Engineer: What is the target, and where does the binder sit on it?

Analyst: It is a plastid lipid-associated protein/fibrillin conserved domain-containing protein from an unclassified Synechococcus, possibly just one domain of it. The site combines a helical stretch, strands rich in leucine and phenylalanine, and loops bearing glycines and basic residues. The structures are models, so every effect on binding is a prediction rather than a measurement.

Engineer: The target sequence is MSNDAGDIESFTLTGLLKQEAQARSQGSGIPTTALSGEWSPQRLWSKGESHESQSQTKVLRWLNARLSISGAHEDQPSDFNICNAVSLGPLKLRFNGPGWLQGKRPLLCFRFETLTLELGGTTLLQRPLPAPKPKRTPFFALIAAQQDQWLIARGRGGGLALWSATKNH

The starting binder, 67 residues forming two helices and an acidic tail, is DDDLAERVISLFARLIDLVEDRKKGGGDDDELDEVIRELQQAFLRFLQLFDDDDDDDDDDDDDDDDD

Folding the sequences together gives this model.
């Protein structure tokens, strides 16, 4: 793909807010299978802010942050796998757990049940994680997605995030 | 914002130290578990999933009975 940064750089906050309003009233129309993939956070806006958060984005990129969704199938709000990972050279830290969809937006709900620390693919530590309180269940309120290109959502805490799909190697 | 980023980095570094201690046969399992919990929370905040505070939403006003 020749112009990945160009695609995500063309989004404006005003345009994203318009898409969000449409998703809120009519649903996002995202096919569930478009969610599967590995996603790299590229642009973030804090709740209520009109300016992008450059510092948070830089840290997530430096840590090679990834959001991975696998096993999401259309028409089933089912227990697919969601993983949030960071890495530093051969060292990789992963939080894994189930994800599920709610409503017409949809909300992409999830929890992390396991932490895994790896070195070069070898597991150094694996620990269970406690479930969140019910009122604190994490979710992304989805806004729009293009399979294998980009994903846009508002987090439960009110921030707005845009990820790009990660190509193999 | 910057404080959260520093916290994530610090927790990651501490986790690495604790794992290294565990490899040597030492280790403080209580501190390891606490670092893991804090790191999970920091990551969730970092993705801006969290942060409505405790919005003690209006329970029903109070304890008055309705008959």
């Amino acid at each position: 793909m020749s112009n990945d940064a160009g695609d995500i750089e063309s989004f404006t906050l005003t345009g994203l807010l318009k898409q969000e309003a449409q998703a809120r009233s009519q649903g996002s129309g995202i096919p569930t299978t478009a969610l599967s993939g590995e996603w790299s956070p590229q642009r973030l806006w804090s709740k209520g802010e009109s300016h992008e958060s450059q510092s948070q984005t830089k840290v997530l990129r430096w840590l090679n942050a990834r959001l991975s969704i696998s096993g999401a199938h259309e028409d089933q709000p089912s227990d697919f796998n969601i993983c949030n990972a960071v890495s530093l050279g051969p060292l990789k830290l992963r939080f894994n757990g189930p994800g599920w969809l709610q409503g017409k937006r949809p909300l992409l709900c999830f929890r992390f049940e396991t932490l895994t620390l790896e070195l070069g693919g070898t597991t150094l530590l694996q620990r269970p994680l406690p479930a969140p309180k019910p009122k604190r269940t994490p979710f992304f309120a989805l806004i729009a997605a293009q399979q294998d290109q980009w994903l846009i959502a508002r987090g439960r805490g009110g921030g707005l995030a845009l990820w790009s799909a990660t190509k193999n190697h | 914002d910057d404080d959260l980023a520093e916290r994530v980095i610090s927790l990651f570094a501490r986790l690495i130290d604790l794992v290294e201690d565990r490899k040597k046969g030492g280790g403080d399992d209580d501190e390891l578990d606490e670092v893991i919990r804090e790191l999970q929370q920091a990551f969730l905040r970092f993705l801006q999933l969290f942060d409505d505070d405790d919005d003690d939403d209006d329970d029903d006003d109070d304890d008055d009975d309705d008959d």

The first variant is F12→W/L47→I. In the binder's first helix, F12 rests on target L88, L91 and L93, while L47, in the second, only grazes target L60, N84 and F140. Tell me if this pair compromises binding.

Analyst: It doesn't; it is predicted to strengthen it, and the variant becomes the template, the best design so far. W12 keeps those leucines and adds target L63, V86 and S87, while I47 settles against N84, F110 and F112. The larger ring probably fills the hydrophobic patch better, but the pose also shifts, and neither mutation can take the credit alone.

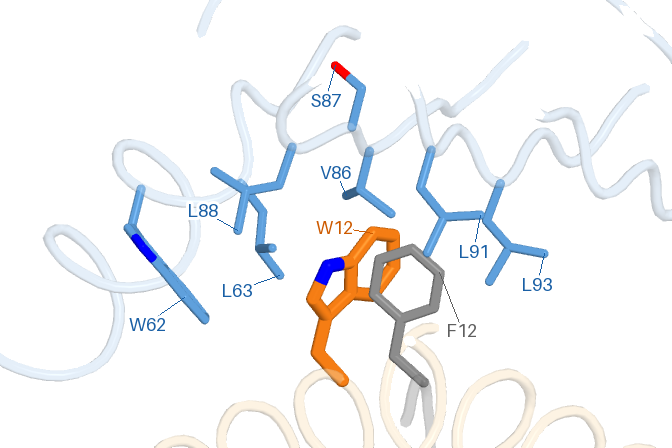
F12→W amid target W62, L63, V86, L88, L91 and L93, with the old side chain gray, the new one orange and target residues blue. In every panel, a dashed line is a polar contact in that particular model; only those that persist from model to model count as bonds in the text.

Engineer: Binder I47 now lies against target N84, F110 and F112. Evaluate the effect of I47→Q on affinity.

Analyst: Predicted affinity increases, so Q47 joins the template. Of those partners it keeps only F112, and the contacts don't explain the gain. An amide may suit a spot where polar and aromatic groups meet.

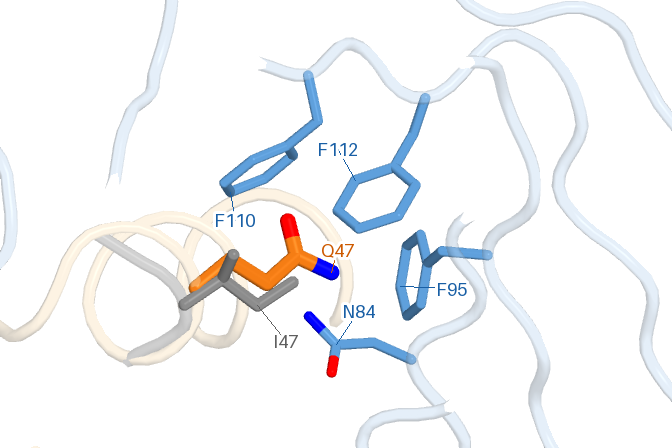
I47→Q with target N84, F95, F110 and F112.

Engineer: Binder L15, in the first helix, touches target L91 and L117, and tail residue D58 brushes target K135. If the L15→F/D58→W variant were made, would it lose its grip?

Analyst: Yes, its modeled grip would loosen greatly, so the template stands. F15 meets target L93, L117 and L125, W58 lies on F139 and R156, and binder V19 loses target L124. Extra bulk may disturb the helix's fit, or the tail may miss its charge; the two can't be separated.

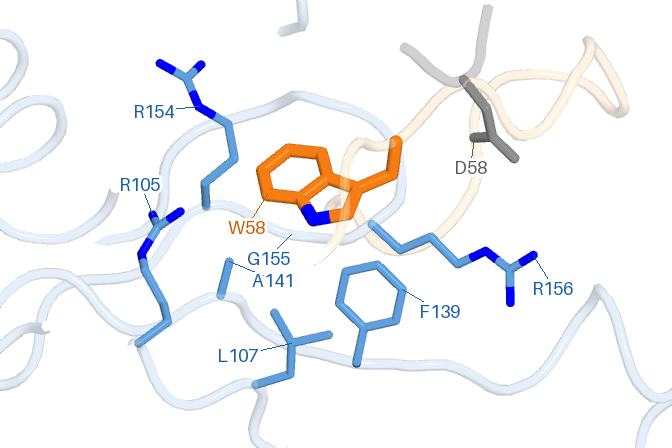
D58→W near target R105, F139 and R156, with the old binder laid onto the new pose.

Engineer: Binder W12 spans target W62, L63, V86, S87, L88, L91 and L93. Is W12→Y an upgrade over the template?

Analyst: No, it's a large predicted downgrade, and W12 stays. Tyrosine hydrogen-bonds to the backbone of target L88 and L91 but gives up W62, V86, S87 and L93. Those bonds apparently can't repay the lost coverage and the cost of burying a hydroxyl.

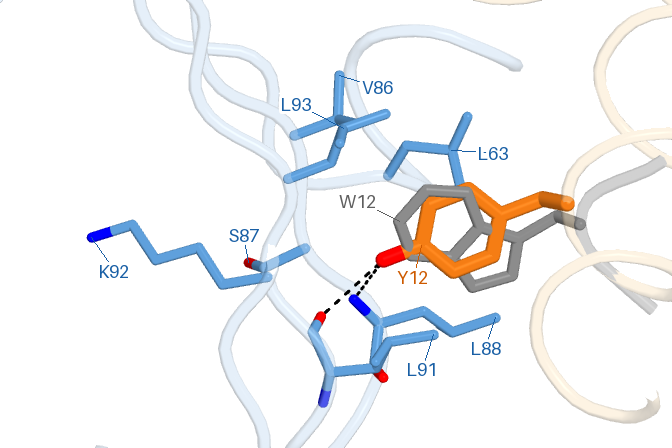
W12→Y with target L63, V86, L88, L91 and L93.

Engineer: I'm deciding whether to order F50→L/D64→E. In the tail, F50 sits against target L44, S46, Q56 and G159, and D64 has no lasting partner. Does the variant bind better or worse than the template?

Analyst: Better; computed binding improves, and both mutations carry forward. L50 only skims target R156 and G157, and E64 has no steady contact either. The contacts leave this unexplained, though a smaller residue at position 50 might let the tail settle more easily.

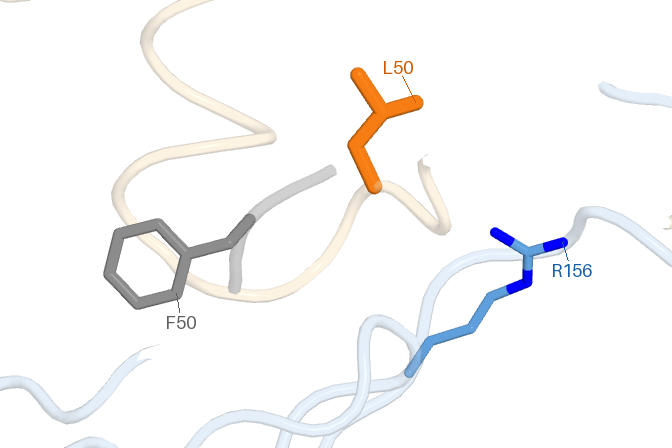
F50→L near target R156, with the old binder laid onto the new pose.

Engineer: The neighboring binder residue, D51, lightly touches target R136, R156 and G157. Should D51→P go into the affinity-maturation round?

Analyst: No; in the model it seems to undermine binding, so D51 remains. Proline still grazes target R136 and G157, but it removes a negative charge near two arginines and restricts the backbone. Either could account for the drop.

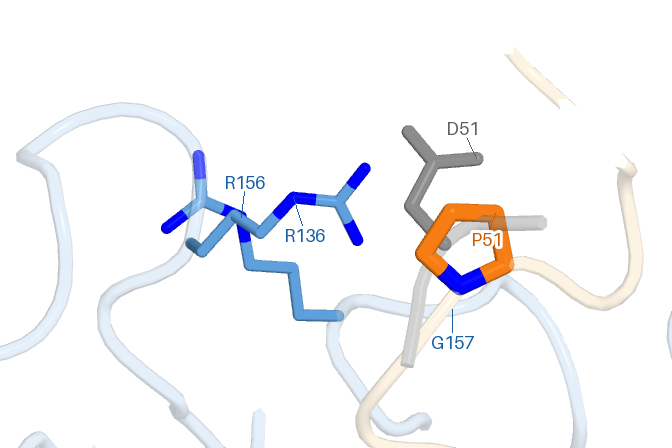
D51→P with target R136, R156 and G157.

Engineer: Binder Q40, in the second helix, leans on target F95, while the terminal D67 holds nothing steadily. Tell me if Q40→N/D67→N compromises binding.

Analyst: Yes, predicted binding is badly compromised, and the template is unchanged. N40 still touches target F95, which binder F43 now reaches too, but binder I36 loses target L93. N67 stays free. Asparagine is shorter and less favorable in helices than glutamine, which makes position 40 the likelier cause, though it isn't isolated.

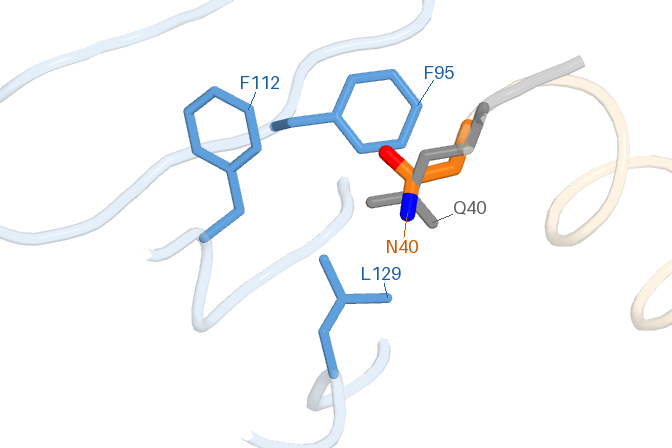
Q40→N with target F95, F112 and L129.

Engineer: At the binder's N-terminus, D1 hydrogen-bonds to target Q56, and in the tail D57 is in slight contact with target K133 and K135. Evaluate the effect of D1→V/D57→A on affinity.

Analyst: Expected affinity decreases sharply, so neither is kept. V1 merely rests against target Q56, and A57 has no steady partner. Binder D2 also loses its hydrogen bond to target S55, and V8 leaves target V59. The start of the helix may be seated less well, or the tail may lose some attraction to the lysines.

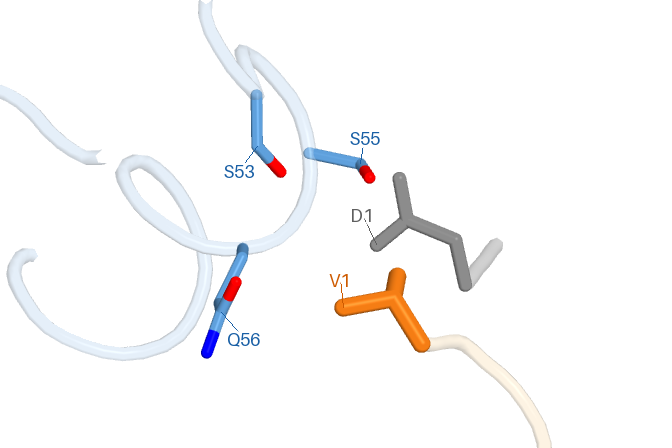
D1→V with target S53, S55 and Q56.

Engineer: Just past the second helix, binder Q48 makes backbone-to-backbone hydrogen bonds with target R156 and G157 and touches G159. If the Q48→R variant were made, would its grip weaken?

Analyst: No, its predicted grip stays about the same, and the template keeps Q48. Arginine preserves those contacts, lies against target L44, and adds hydrogen bonds to S46, S53, Q56 and the backbone of W45. Ordering and desolvating a long, charged side chain may cancel what those bonds offer.

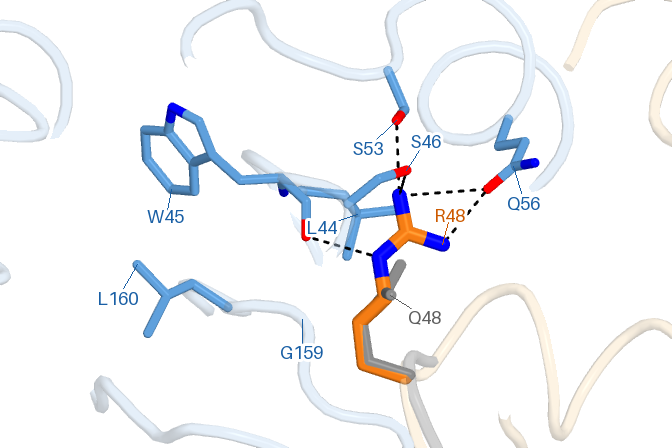
Q48→R with target L44, W45, S46, S53, Q56 and G159.

Engineer: Binder W12 covers target L63, V86, S87, L88, L91 and L93. Is W12→V an upgrade?

Analyst: No, the prediction is a steep downgrade, and the mutation is dropped. Valine scarcely reaches target L91 and L93, the pose shifts, and binder V8 and I9 come off target V59. Together with the tyrosine result, this suggests the patch needs a broad, largely nonpolar side chain to anchor the first helix.

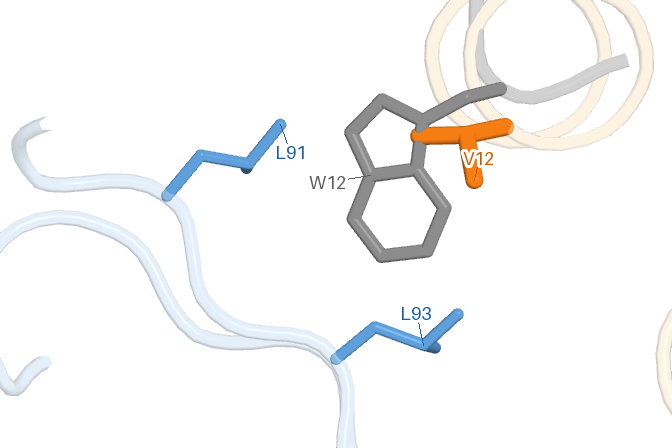
W12→V with target L91 and L93, with the old binder laid onto the new pose.

Engineer: I'm weighing an order for Q48→G/D53→R/D65→I. Binder Q48 pairs its backbone with target R156 and G157 and touches G159, while D53 and D65 have no stable contacts. Is binding better or worse than with the template?

Analyst: Better; modeled binding improves, and all three enter the template. G48 extends the backbone pairing across target R156, G157, G158 and G159. Binder L49 gains a backbone bond to G157, and Q47 meets target F140. R53 sits near target K47, an unfavorable like-charge pairing, and I65 stays free. Glycine's flexibility plausibly lets the two backbones fit closely, but its share of the gain is unknown.

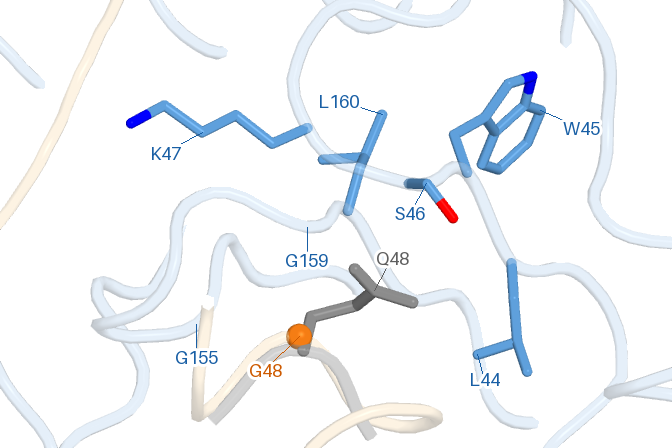
Q48→G with target L44, W45, S46, K47, G155 and G159.

Engineer: The backbone of binder D55 hydrogen-bonds to target R136, and D67 has no regular partner. Should D55→G/D67→N go into the maturation round?

Analyst: It's optional; predicted binding seems unaffected, and the template stays. Neither new residue makes a steady contact, and binder R53 moves away from target K47, perhaps offsetting the lost bond. Since D67→N is tolerated here, Q40→N looks more responsible for the earlier drop.

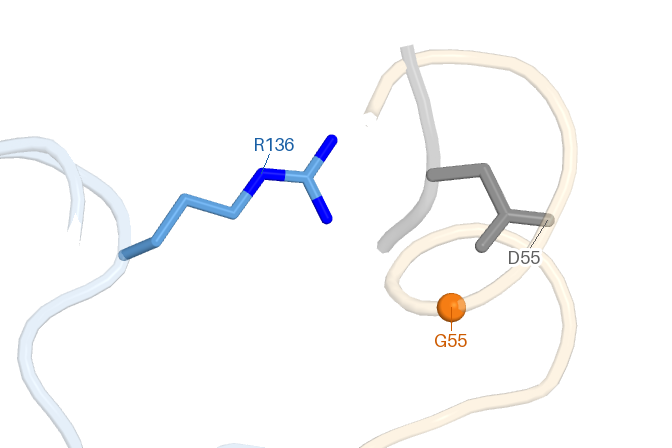
D55→G with target R136.

Engineer: Early in the first helix, binder D2 hydrogen-bonds to target S55, and A5 rests on the same serine. Tell me if D2→N/A5→V compromises binding.

Analyst: No, computed binding is intact but no better, so they aren't adopted. N2 keeps the hydrogen bond, V5 touches target S55, Q56 and V59, and binder G48 loses its bond to target R156. This edge of the site seems to accept modest changes without rewarding them.

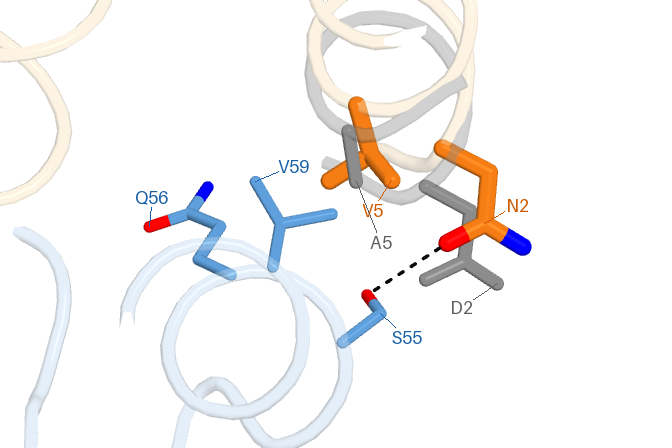
D2→N/A5→V with target S55, Q56 and V59.

Engineer: Binder F43, in the second helix, nestles against target L60, L63 and V86, while E64 has no persistent contact. Evaluate the effect of F43→H/E64→P on affinity.

Analyst: Predicted affinity falls a long way, and the template holds. H43 trades that hydrophobic cluster for target N84, and P64 remains free. Binder L15 also loses target L91, and I36 loses L93. A polar ring probably suits this greasy surface poorly, although the proline may contribute.

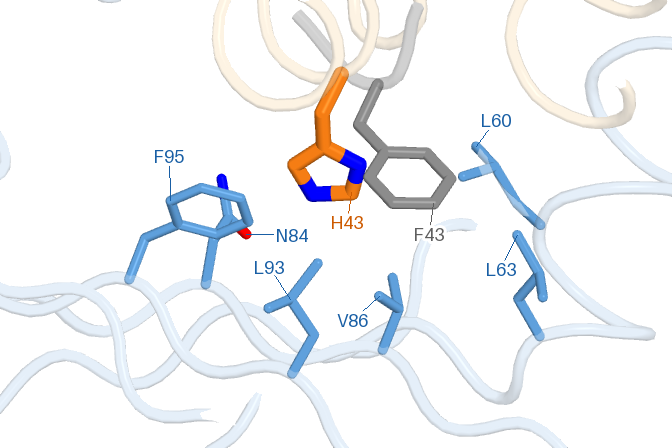
F43→H with target L60, L63, N84, V86, L93 and F95.

Engineer: Binder R37 is also in the second helix but has no steady contact with the target. Would an R37→E variant lose its grip?

Analyst: No, its expected grip is about the same, and R37 stays. Glutamate finds no partner either, which is likely why reversing the charge matters so little.

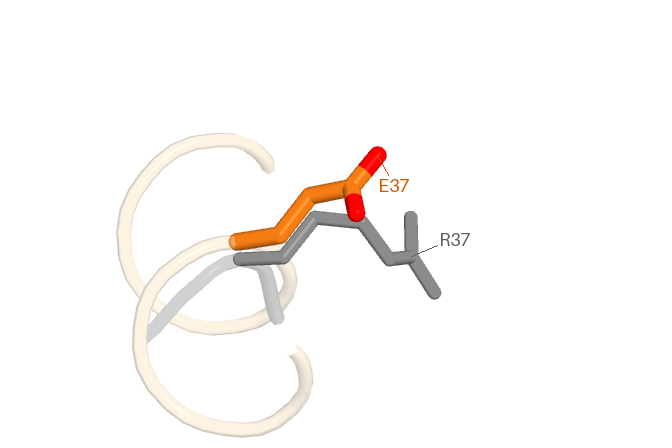
R37→E, with no target residue close enough to be drawn.

Engineer: In the first helix, binder R22 hydrogen-bonds to the backbone of target L124 and lies near the like-charged R127. In the second, L39 just reaches target L93. Is R22→K/L39→V an upgrade over the template?

Analyst: No, it's a predicted downgrade, and both are left out. K22 loses the hydrogen bond and only brushes target L124. V39 sits against target L93, but binder L15 loses target L117 and F43 loses L63. The missing bond could be responsible, as could repacking around valine, which is less comfortable in a helix.

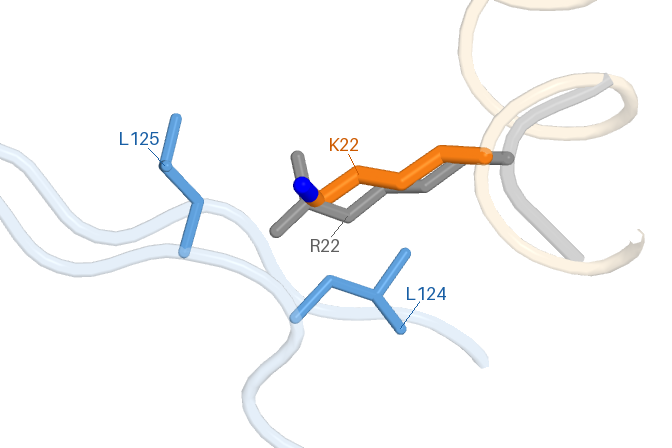
R22→K with target L124 and L125.

Engineer: I'm considering ordering D1→S. In the current template, binder D1 only grazes target Q56. Does the variant bind better or worse?

Analyst: Neither; the prediction is about the same, so D1 remains. Serine lightly touches target S55 and Q56, and binder R53 drifts from target K47. A charge at position 1 therefore seems unnecessary, and the D1→V/D57→A loss more likely reflects the valine itself or the change at position 57.

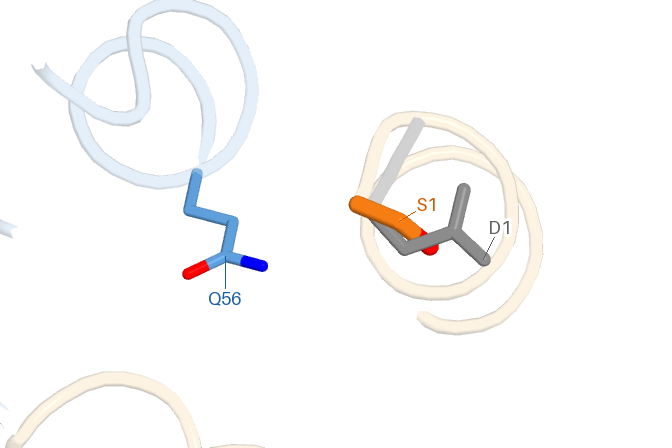
D1→S with target Q56.

Engineer: Which design is best overall?

Analyst: The template carrying F12→W/L47→Q/Q48→G/F50→L/D53→R/D64→E/D65→I. It is predicted to bind far better than the starting design, and its modeled interface is a confident one.

Its sequence is DDDLAERVISLWARLIDLVEDRKKGGGDDDELDEVIRELQQAFLRFQGLLDDRDDDDDDDDDDEIDD

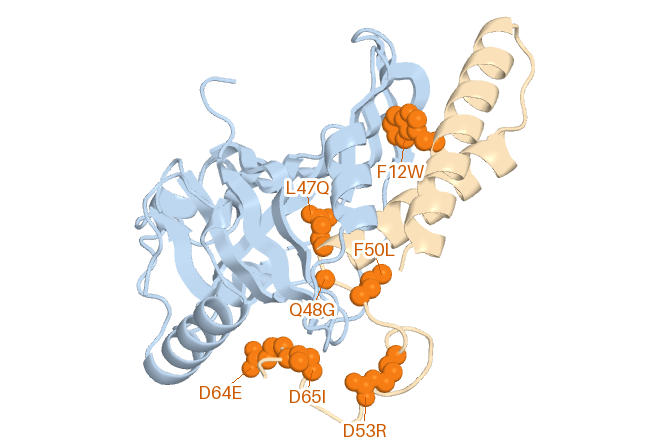
The whole final complex, with the target pale blue, the binder pale orange and side chains that differ from the start as orange spheres.

Engineer: What does this target want from a binder?

Analyst: The predictions favor two helices laying hydrophobic side chains across the site. The clearest anchor is binder W12, on target W62, L63, V86, L88 and L91. Binder F43 and F46 cover the area around target L60, with aliphatic L15 and I36 on the strands. Among polar residues, the models favor binder Q47, which in the final design hydrogen-bonds to target N84. They also support keeping Q40 on target F95 and R22 at the backbone of target L124, though those two were changed only alongside other mutations.

Beyond the helices, the favored arrangement has binder G48 pairing with the backbone of target R156 to G159, and L49 on target F110, F139 and F140. Acidic tail residues meet basic target partners, with D51 at K47, D54 at R156 and D58 at K135. Binder positions 2, 5 and 37 appear tolerant, as does serine at position 1.

The predictions argue against tyrosine or valine at binder position 12 and proline at 51. Less certainly, they disfavor histidine at 43, asparagine at 40 and aromatic bulk at 15 or 58. They also give no reason to add contacts for their own sake, since arginine at 48 makes new hydrogen bonds without a predicted gain.